Student: Our target is an HhH-GPD domain-containing protein, from a family best known for DNA repair enzymes, and the starting binder is a nanobody.
Target sequence: MLHWFSVDHNDFTKMAAKYGPKLRSALLALPGVGEETADSLLVYVFDQPAFIADKYARNLFSFLGYRRIDTYAKLKRRIKLPANFDDRDAQEFHGLIDEFGKQCKTREQFQKSFLASFSLKNSD
Starting binder sequence: QVQLQESGGGTVQPGGSLKLSCSAAPETFRSLFNSGWFRQAPGQEREFVAGIILIFEFTYYADSVKGRFTISRDNAMNAVYLQMNSVKAEDTAVYYCAAGPFFGSSDGGPAYLYWGQGTQVTVSS

Predicted structure:
């Protein structure tokens, strides 16, 4: 498994082309690579847009009214990045969520934030 | 139900500027998560131009318009705008405003549920 990166380490673009739509599955097959790590590799190493449904994202969306999103997989299935999101957009969106989550860890803090007045129709 | 209405279309010279607006009624954009602009030239498929995740004011663009076009919204979320700068002949199209929930149900509903009627932009000398 470590040789997977050693063999193709100089051209991540070629590795992405080699696996195509199977790249995420290939990453998940590596020992020690869970869903969050796989999606982070897609975004930051392989220049592929992906939604990273990490703890900050789960907290934010829970505060916004999403229910039954308490695991990575549950939120990941609910969130569809627009098809036109590129990798840079995905990195910036992940960073935005991370920055908000550092400042807003409780429901009380959320209620004081600029987001408290928004509703997400059909959040369930 | 949301109805979207575009305005600001017209004729502009190459290299010029034009600003499109989109309003929502009877509701504002507050109940929507995602909005964007699409365009369609005669004989072509409709293509994405620019999008905005409204509550974050997070913007994203088609490669063909990056650096030339800017999507924005007003603070009250009554309108979404497309500022078109350095326009080219290839930007000639009917421009459509679209909006909807950014995050659909588990059954994969579309990101854009509501569409305007379109406004013509013509780039000509």
């Amino acid at each position: 498994m470590l040789h997977w990166f050693s063999v193709d380490h100089n051209d991540f673009t070629k590795m992405a082309a080699k696996y195509g739509p199977k790249l995420r599955s290939a990453l998940l097959a590596l020992p020690g690579v869970g869903e969050e790590t796989a999606d982070s590799l897609l975004v930051y190493v392989f220049d592929q847009p992906a939604f990273i449904a990490d703890k900050y994202a789960r907290n934010l969306f829970s505060f916004l009214g999403y229910r039954r999103i308490d695991t990575y997989a549950k939120l990941k299935r609910r969130i569809k990045l627009p098809a036109n999101f590129d990798d840079r957009d995905a990195q910036e969106f992940h960073g935005l969520i991370d920055e908000f989550g550092k400042q807003c860890k409780t429901r009380e803090q959320f209620q004081k934030s600029f987001l408290a007045s928004f509703s997400l129709k059909n959040s369930d | 139900q949301v109805q979207l209405q575009e305005s600001g279309g017209g004729t502009v010279q190459p290299g010029g500027s034009l600003k499109l607006s989109c309003s929502a009624a009877p509701e504002t954009f507050r109940s929507l998560f995602n909005s964007g602009w699409f365009r369609q030239a005669p004989g072509q498929e409709r293509e994405f131009v620019a999008g905005i995740i409204l509550i974050f004011e997070f913007t994203y663009y088609a490669d063909s318009v990056k650096g030339r076009f800017t999507i924005s919204r007003d603070n009250a979320m009554n309108a979404v705008y497309l500022q078109m700068n350095s326009v080219k002949a290839e930007d000639t199209a009917v421009y459509y405003c679209a909006a909807g929930p950014f995050f659909g149900s588990s059954d994969g509903g579309p990101a854009y549920l509501y569409w305007g009627q379109g406004t013509q932009v013509t780039v000509s000398s």
How does this starting design sit?

Tutor: Mostly on its second loop, CDR2. The binder's Phe56 lies among the target's Leu60, Phe93, Leu96 and Leu115, a greasy patch built from helices and a nearby loop. Beside it, Ile55 touches Leu64, Leu115 and Phe118, while Ile53 and Phe58 reach Phe85 and Phe93. Phe58 also lies against two acidic target residues, Asp89 and Glu92. In CDR1, Glu27 pairs with the target's Lys121 and Ser31 rests on it; in CDR3, Phe103 meets Ile79. Residues are counted straight along each chain, not by an antibody scheme. Every verdict on binding here is computed from a modelled interface, and the structures are modelled too; nothing is measured.

Student: Take arginine 30 to lysine, isoleucine 55 to phenylalanine and threonine 59 to tyrosine together. Do they render the binder less effective at binding the target?

Tutor: Yes, much less effective, by prediction, so the starting design remains the working design. Ile55 had a snug place against the target's Leu64, Leu115 and Phe118; Arg30 made only light contact, and Thr59 none that lasted. The variant has no placement the model trusts, so no new contacts can be read. The bulkier phenylalanine may not fit where isoleucine did, but three substitutions came at once and none can be singled out.

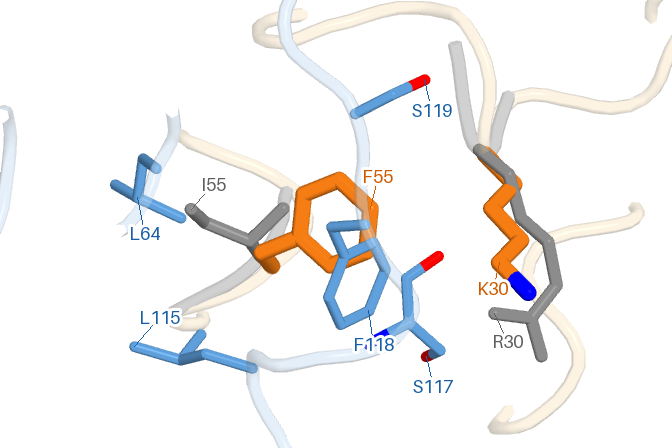
Isoleucine 55 to phenylalanine and arginine 30 to lysine, old side chains gray and new ones orange, laid onto the earlier pose near the target's Leu64, Leu115 and Phe118 in blue. Dashes in these pictures mark polar contacts in a single prediction; the text counts only contacts that most of the models share.

Student: Now a single substitution in CDR2, phenylalanine 56 to tyrosine. Is binding impaired?

Tutor: Yes, badly impaired in the prediction, and the working design is unchanged. Phe56 sits among the target's Leu60, Phe93, Leu96 and Leu115. Tyrosine keeps the ring but adds a polar hydroxyl, which probably sits poorly among such greasy neighbors. The model no longer commits to a pose.

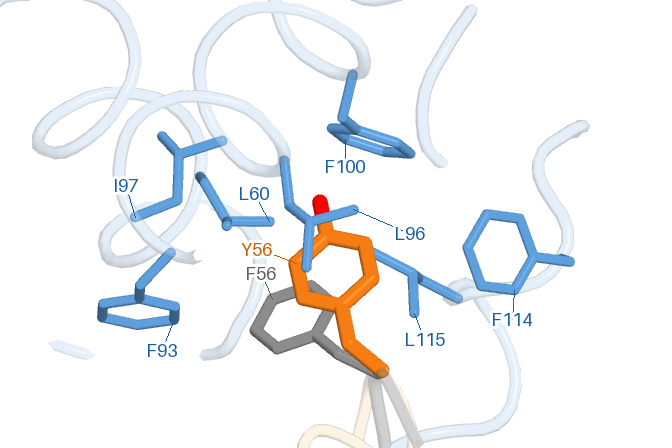
Phenylalanine 56 to tyrosine, with the target's Leu60, Phe93, Leu96 and Leu115 among the residues drawn.

Student: What about a purely greasy replacement, phenylalanine 56 to isoleucine? How does that variant stack up against the working design?

Tutor: Far behind it, by prediction, so we keep the phenylalanine. The same contacts with Leu60, Phe93, Leu96 and Leu115 are at stake, and again no reliable pose emerges. Isoleucine is greasy but smaller and has no aromatic ring, so it likely fills the site less well. Taken with the tyrosine result, this suggests the site wants both a ring and a fully nonpolar surface.

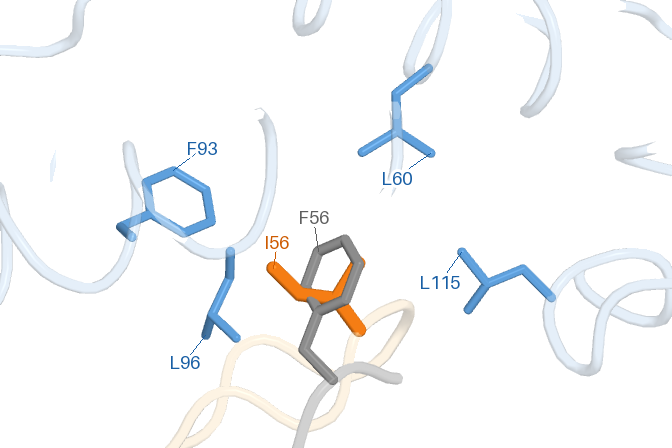
Phenylalanine 56 to isoleucine, beside the target's Leu60, Phe93, Leu96 and Leu115.

Student: Over to CDR1: serine 31 to leucine. Is this variant predicted to be a tighter or a looser binder than the working design?

Tutor: Looser, plainly though not drastically, and it is not carried forward. Ser31 rests against the target's Lys121. Leucine has nothing polar to offer that charged side chain, which may be why it suits the spot less. The modelled pose is too uncertain to show where leucine would go.

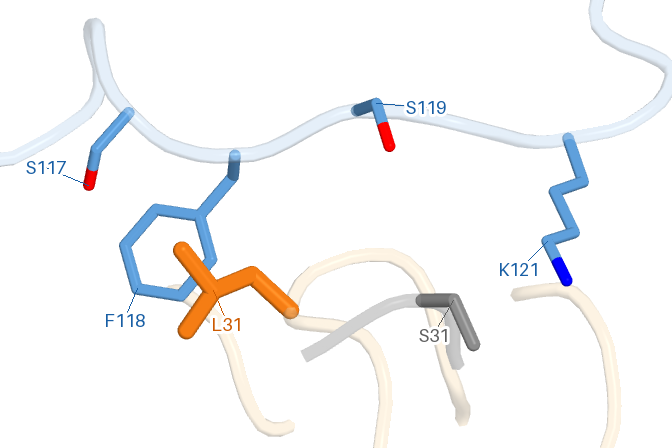
Serine 31 to leucine, laid onto the earlier pose, with the target's Ser117, Phe118, Ser119 and Lys121.

Student: Suppose we make asparagine 34 to valine, phenylalanine 102 to tryptophan and glycine 108 to tryptophan. Would the binder lose its grip on the target?

Tutor: Yes, the prediction has its grip loosening greatly, so the working design stands. The old contacts don't explain so large a drop: Asn34 only grazes the target's Pro82, and Phe102 and Gly108 hold nothing steadily. Two added tryptophans are a lot of new bulk for CDR3, which may disturb the loop. With no dependable pose, that remains a guess about the group.

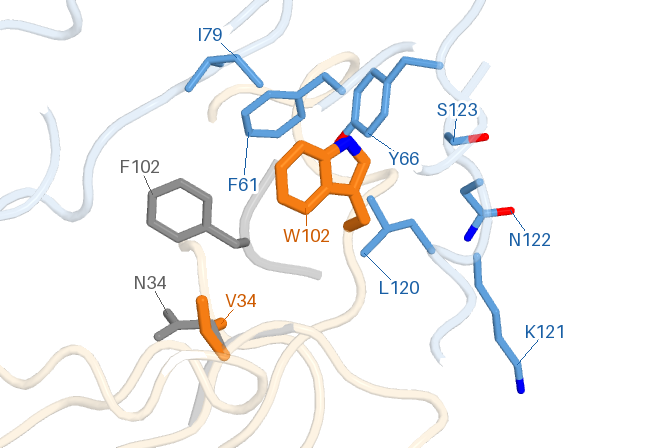
Phenylalanine 102 to tryptophan and asparagine 34 to valine, laid onto the earlier pose, near the target's Phe61, Tyr66, Ile79 and Leu120.

Student: Next, phenylalanine 56 to valine, phenylalanine 102 to tyrosine and phenylalanine 103 to leucine. Does this trio make the binder less effective?

Tutor: Yes, less effective by a plain margin in the prediction, and the working design stays. Phe56 had its greasy pocket and Phe103 touched the target's Ile79, while Phe102 had no steady partner. The new pose can't be trusted. Valine is small and lacks a ring, so a poorly filled pocket at 56 is a likely contributor, in keeping with the isoleucine variant. The substitutions at 102 and 103 can't be judged from this.

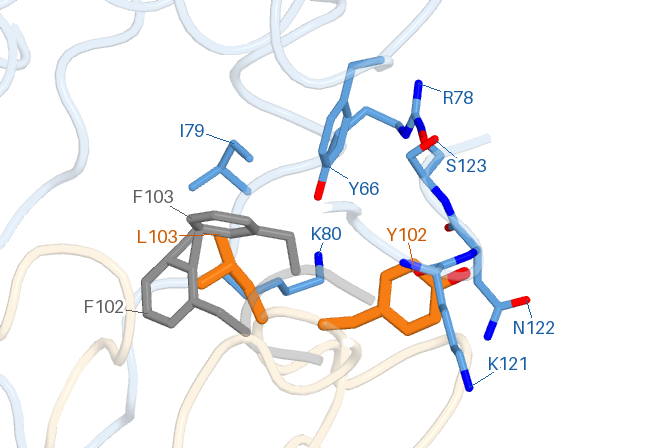
Phenylalanine 103 to leucine and phenylalanine 102 to tyrosine, laid onto the earlier pose, with the target's Tyr66, Arg78, Ile79 and Lys80 among those drawn.

Student: Three changes in CDR2, then: isoleucine 53 to aspartate, phenylalanine 56 to tryptophan and phenylalanine 58 to leucine. Is binding impaired?

Tutor: Yes, severely, as predicted, so none of them is kept. Ile53 lies on the target's Phe85 and Phe93, and Phe58 on those two plus Asp89 and Glu92. Aspartate would put a negative charge against aromatic rings, close to two acidic residues, which probably hurts. All three positions carry contacts, though, and with no settled pose the blame can't be divided.

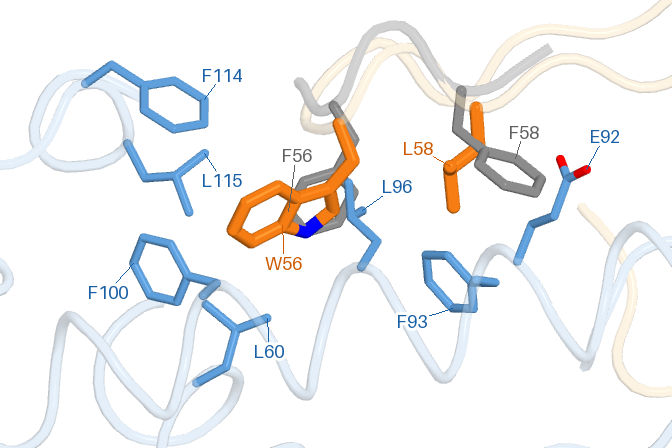
Phenylalanine 56 to tryptophan and phenylalanine 58 to leucine, laid onto the earlier pose, with the target's Leu60, Glu92, Phe93 and Leu96 among those drawn.

Student: How does a lone CDR3 substitution, glycine 108 to asparagine, stack up against the working design?

Tutor: Roughly level, by prediction, and with no gain it isn't carried forward. Neither glycine nor asparagine holds a steady target contact here, which fits the flat result. The pose shifts a little, and the binder's Arg30 picks up a backbone-to-backbone hydrogen bond with the target's Ser119, with no visible benefit overall.

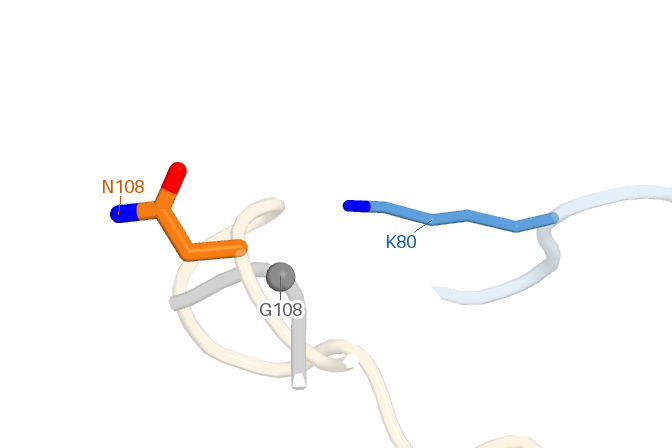
Glycine 108 to asparagine, with the target's Lys80.

Student: Phenylalanine 103 to leucine was part of an earlier trio. Made alone, does it give a tighter or a looser predicted binder?

Tutor: Tighter, by a plain margin, so this variant becomes the working design. Phe103 touched only the target's Ile79; Leu103 touches Ile79 and Phe61 after a shift in pose. The smaller side chain may simply let the loop settle better. It also means leucine at 103 is unlikely, by itself, to be what spoiled that earlier trio.

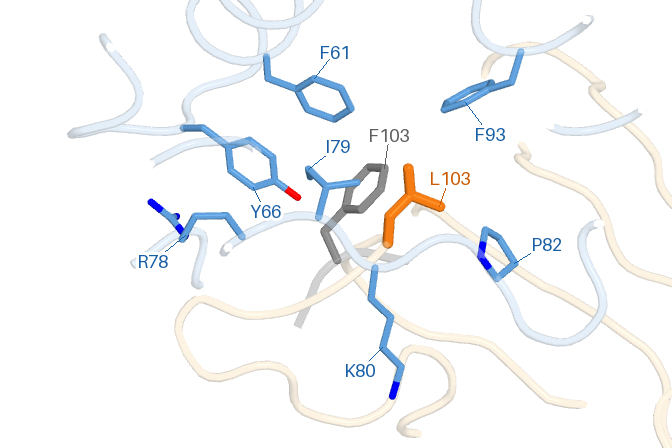
Phenylalanine 103 to leucine, with the target's Phe61, Ile79 and Lys80 among the residues drawn.

Student: Starting from that, isoleucine 55 to methionine and phenylalanine 58 to tyrosine. Would this variant lose its grip?

Tutor: No, its grip is predicted to tighten by a large margin, and it becomes the working design. Met55 keeps the target's Leu115 and Phe118 and trades Leu64 for Phe93. Tyr58 still lies along Asp89, Glu92 and Leu96, gives up Phe93, and gains a hydrogen bond to Asp89. A polar group facing an acidic residue is a sensible match, but the pair was made together and the whole pose shifts, so the credit is shared.

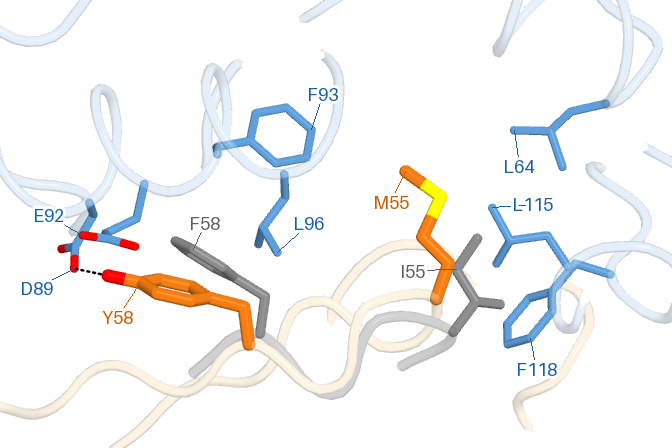
Phenylalanine 58 to tyrosine and isoleucine 55 to methionine, with the target's Asp89, Glu92, Phe93 and Phe118 among those drawn.

Student: Serine 31 to proline, phenylalanine 33 to tryptophan and tyrosine 60 to phenylalanine: do they render the binder less effective?

Tutor: Yes, plainly less effective in the prediction, so the working design holds. The binder adopts a different pose. Pro31 leaves the target's Lys121 for Pro82, Asn84 and Phe85; Trp33 loses the hold Phe33 had on Phe93; and Phe60 moves from the Pro82 to Asp89 stretch over to Ser117 and Phe118. With everything rearranged, the contacts don't say which substitution is at fault.

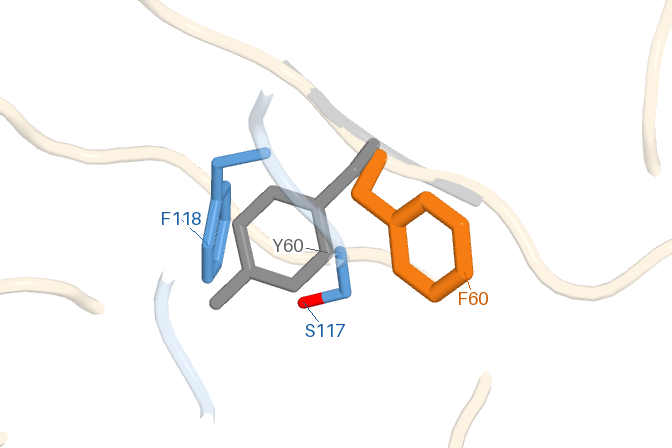
Tyrosine 60 to phenylalanine, with the old binder laid onto the new pose, near the target's Ser117 and Phe118.

Student: Here come some charges: tyrosine 58 to lysine, leucine 103 to aspartate and glycine 104 to aspartate. Is binding impaired?

Tutor: Not at all; it is predicted to improve plainly, and this is the new working design. Lys58 forms salt bridges with the target's Asp89 and Glu92, where Tyr58 had one hydrogen bond. Asp104 pairs with Arg67 and Arg78, and its side chain also hydrogen-bonds to the backbone of Arg67. Asp103 keeps the loop's backbone hydrogen bond to Tyr66 but no longer touches Lys80. Opposite charges meeting on both sides probably help, though the trio can't be split.

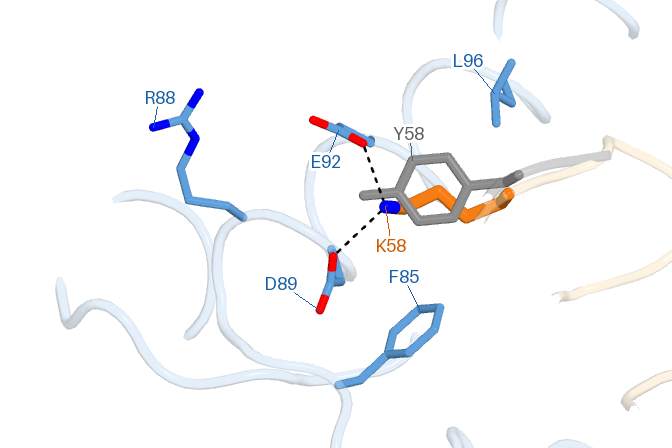
Tyrosine 58 to lysine, with the target's Phe85, Asp89, Glu92 and Leu96 among the residues drawn.

Student: How does methionine 55 to leucine with phenylalanine 56 to isoleucine stack up against the working design?

Tutor: Far behind it, according to the prediction, and neither is kept. Met55 had reached the target's Leu60, Phe61, Phe93, Leu115 and Phe118; Leu55 touches only Leu64. Phe56 had spread over seven residues, and Ile56 keeps just Phe93 and Leu96. Two smaller side chains likely leave the greasy patch poorly covered. Isoleucine at 56 failed alone before, but leucine at 55 is untested by itself.

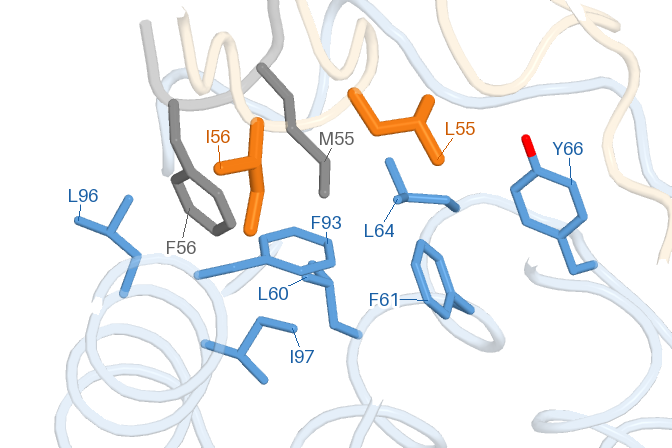
Phenylalanine 56 to isoleucine and methionine 55 to leucine, with the target's Leu60, Phe61, Leu64 and Phe93 among those drawn.

Student: Phenylalanine 33 to arginine, tyrosine 60 to lysine and phenylalanine 102 to tyrosine: a tighter or a looser predicted binder?

Tutor: Much looser, so the working design stays. Phe33 sits on the target's Phe61 and Phe93, and Tyr60 on Pro82, Asn84 and Phe85. Phe102, idle at the start, now lies among Phe61, Leu64, Tyr66, Phe118 and Leu120. The substitutions bring charge or polarity to all three largely greasy places, a likely source of trouble. No firm pose results, so their shares are unknown.

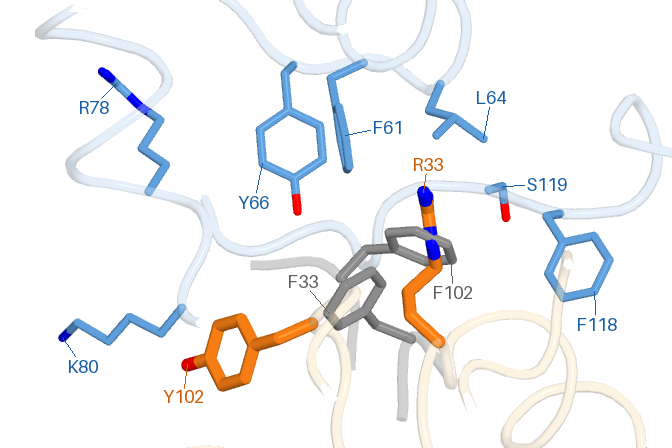
Phenylalanine 102 to tyrosine and phenylalanine 33 to arginine, laid onto the earlier pose, with the target's Phe61, Leu64, Tyr66 and Phe118 among those drawn.

Student: If arginine 30 to glutamine, phenylalanine 56 to leucine and tyrosine 114 to glutamine were made, would the binder lose its grip?

Tutor: Yes, its grip is predicted to loosen greatly, and nothing is carried forward. Leu56 slips out of the deep patch and touches the target's Phe85, Glu92 and Phe93 instead. Gln30 loses the backbone hydrogen bond with Ser119, and Lys58 loses its salt bridge with Glu92. Tyr114 had only grazed Lys121. Leucine's lack of a ring is a plausible culprit, given the earlier results at 56, but it had company.

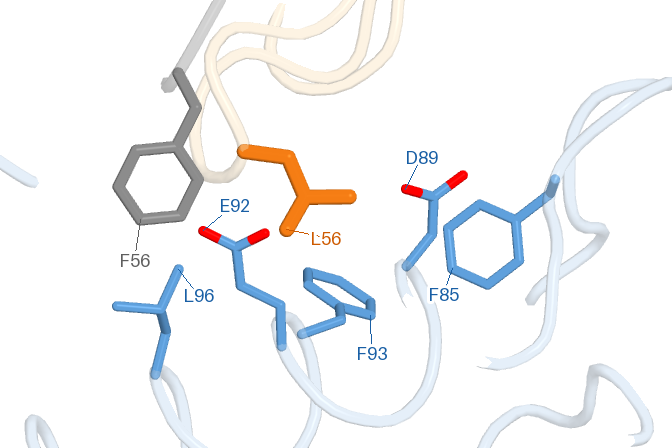
Phenylalanine 56 to leucine, with the old binder laid onto the new pose, near the target's Phe85, Glu92, Phe93 and Leu96.

Student: Tyrosine 60 to tryptophan, aspartate 103 to glutamate and serine 106 to asparagine. Do these make the binder less effective?

Tutor: No, more effective, by a plain predicted margin, and this becomes the working design. Trp60 keeps the target's Pro82, Asn84 and Phe85, adds Asp89, and its side chain hydrogen-bonds to the backbone of Ala83. Glu103 preserves the backbone hydrogen bond to Tyr66. Asn106 gains one from its own backbone to Arg77, where Ser106 had only grazed the arginines. Tryptophan's larger ring probably covers more of the loop, but the gain belongs to the trio.

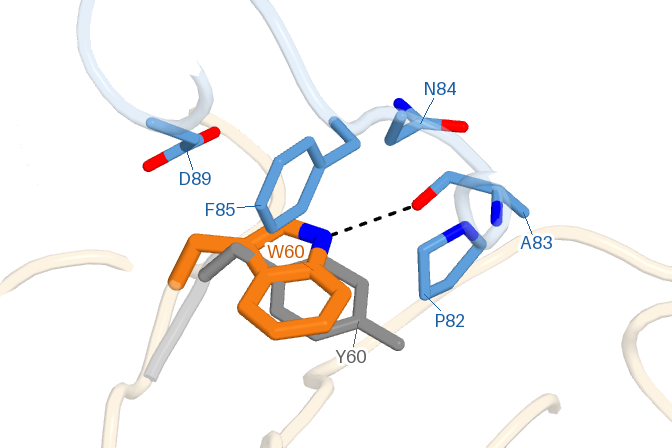
Tyrosine 60 to tryptophan, with the target's Pro82, Ala83, Asn84, Phe85 and Asp89.

Student: And aspartate 104 to glycine with asparagine 106 to leucine: is binding impaired?

Tutor: Yes, plainly impaired in the prediction, so the working design is unchanged. Gly104 has no side chain to replace Asp104's salt bridge with the target's Arg78 or its hydrogen bond to the backbone of Arg67. Leu106 only brushes Arg77, and neighboring Asp107 loses its backbone hydrogen bond to Lys80. Losing a negative charge beside arginines probably matters, though the two substitutions aren't separated.

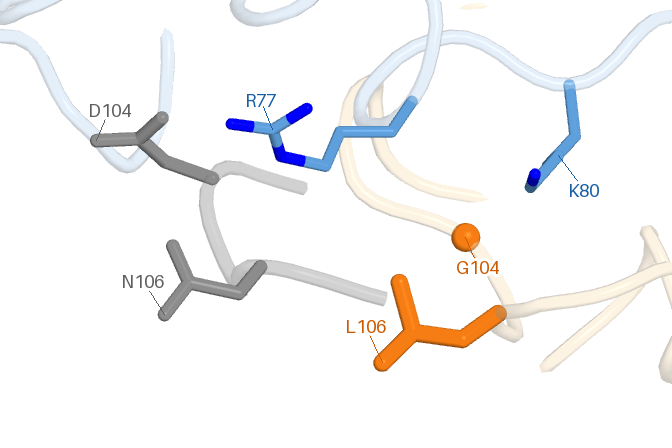
Aspartate 104 to glycine and asparagine 106 to leucine, with the old binder laid onto the new pose, near the target's Arg77 and Lys80.

Student: So which design do we finish with?

Tutor: The one with Trp60, Glu103 and Asn106, which also carries Met55, Lys58 and Asp104. It is predicted to bind far better than the starting design, with a confidently modelled interface; whether it truly binds is unknown.
Final binder sequence: QVQLQESGGGTVQPGGSLKLSCSAAPETFRSLFNSGWFRQAPGQEREFVAGIILMFEKTWYADSVKGRFTISRDNAMNAVYLQMNSVKAEDTAVYYCAAGPFEDSNDGGPAYLYWGQGTQVTVSS

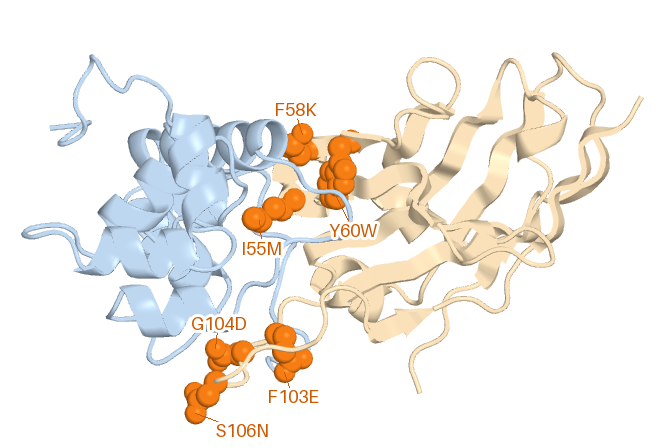
The whole final complex, target in pale blue and binder in pale orange, with the side chains that differ from the start as orange spheres.

Student: What does this target want from a binder, then?

Tutor: The predictions favor a greasy center with charges placed around it. At the center, keep phenylalanine at 56: tyrosine and isoleucine each fail alone, and valine, leucine and tryptophan fail in company. Methionine at 55 goes with it, covering Phe93, Leu115 and Phe118 on the target, though it arrived alongside another change.

At the acidic edge, Asp89 and Glu92, a positive side chain at 58 looks best. Near the target's Arg67 and Arg78, a negative one at 104 is favored: gaining it accompanied an improvement and losing it a decline, never in isolation. Over the loop from Pro82 to Phe85, position 60 seems to want a broad aromatic ring that can also hydrogen-bond, as tryptophan does.

Phenylalanines at 33 and 102 are worth keeping, since every group that replaced them did worse. Position 103 is more forgiving: leucine alone beat phenylalanine, and acidic residues later served well in company, keeping the backbone bond to Tyr66. At 106, asparagine came with a gain and leucine with a loss, both in groups.

What to avoid is polarity or lost bulk at 56, leucine at 31, and probably charge at 33 or negative charge at 53, though those last two were tried only in groups. Position 108 offers little: asparagine there changed nothing.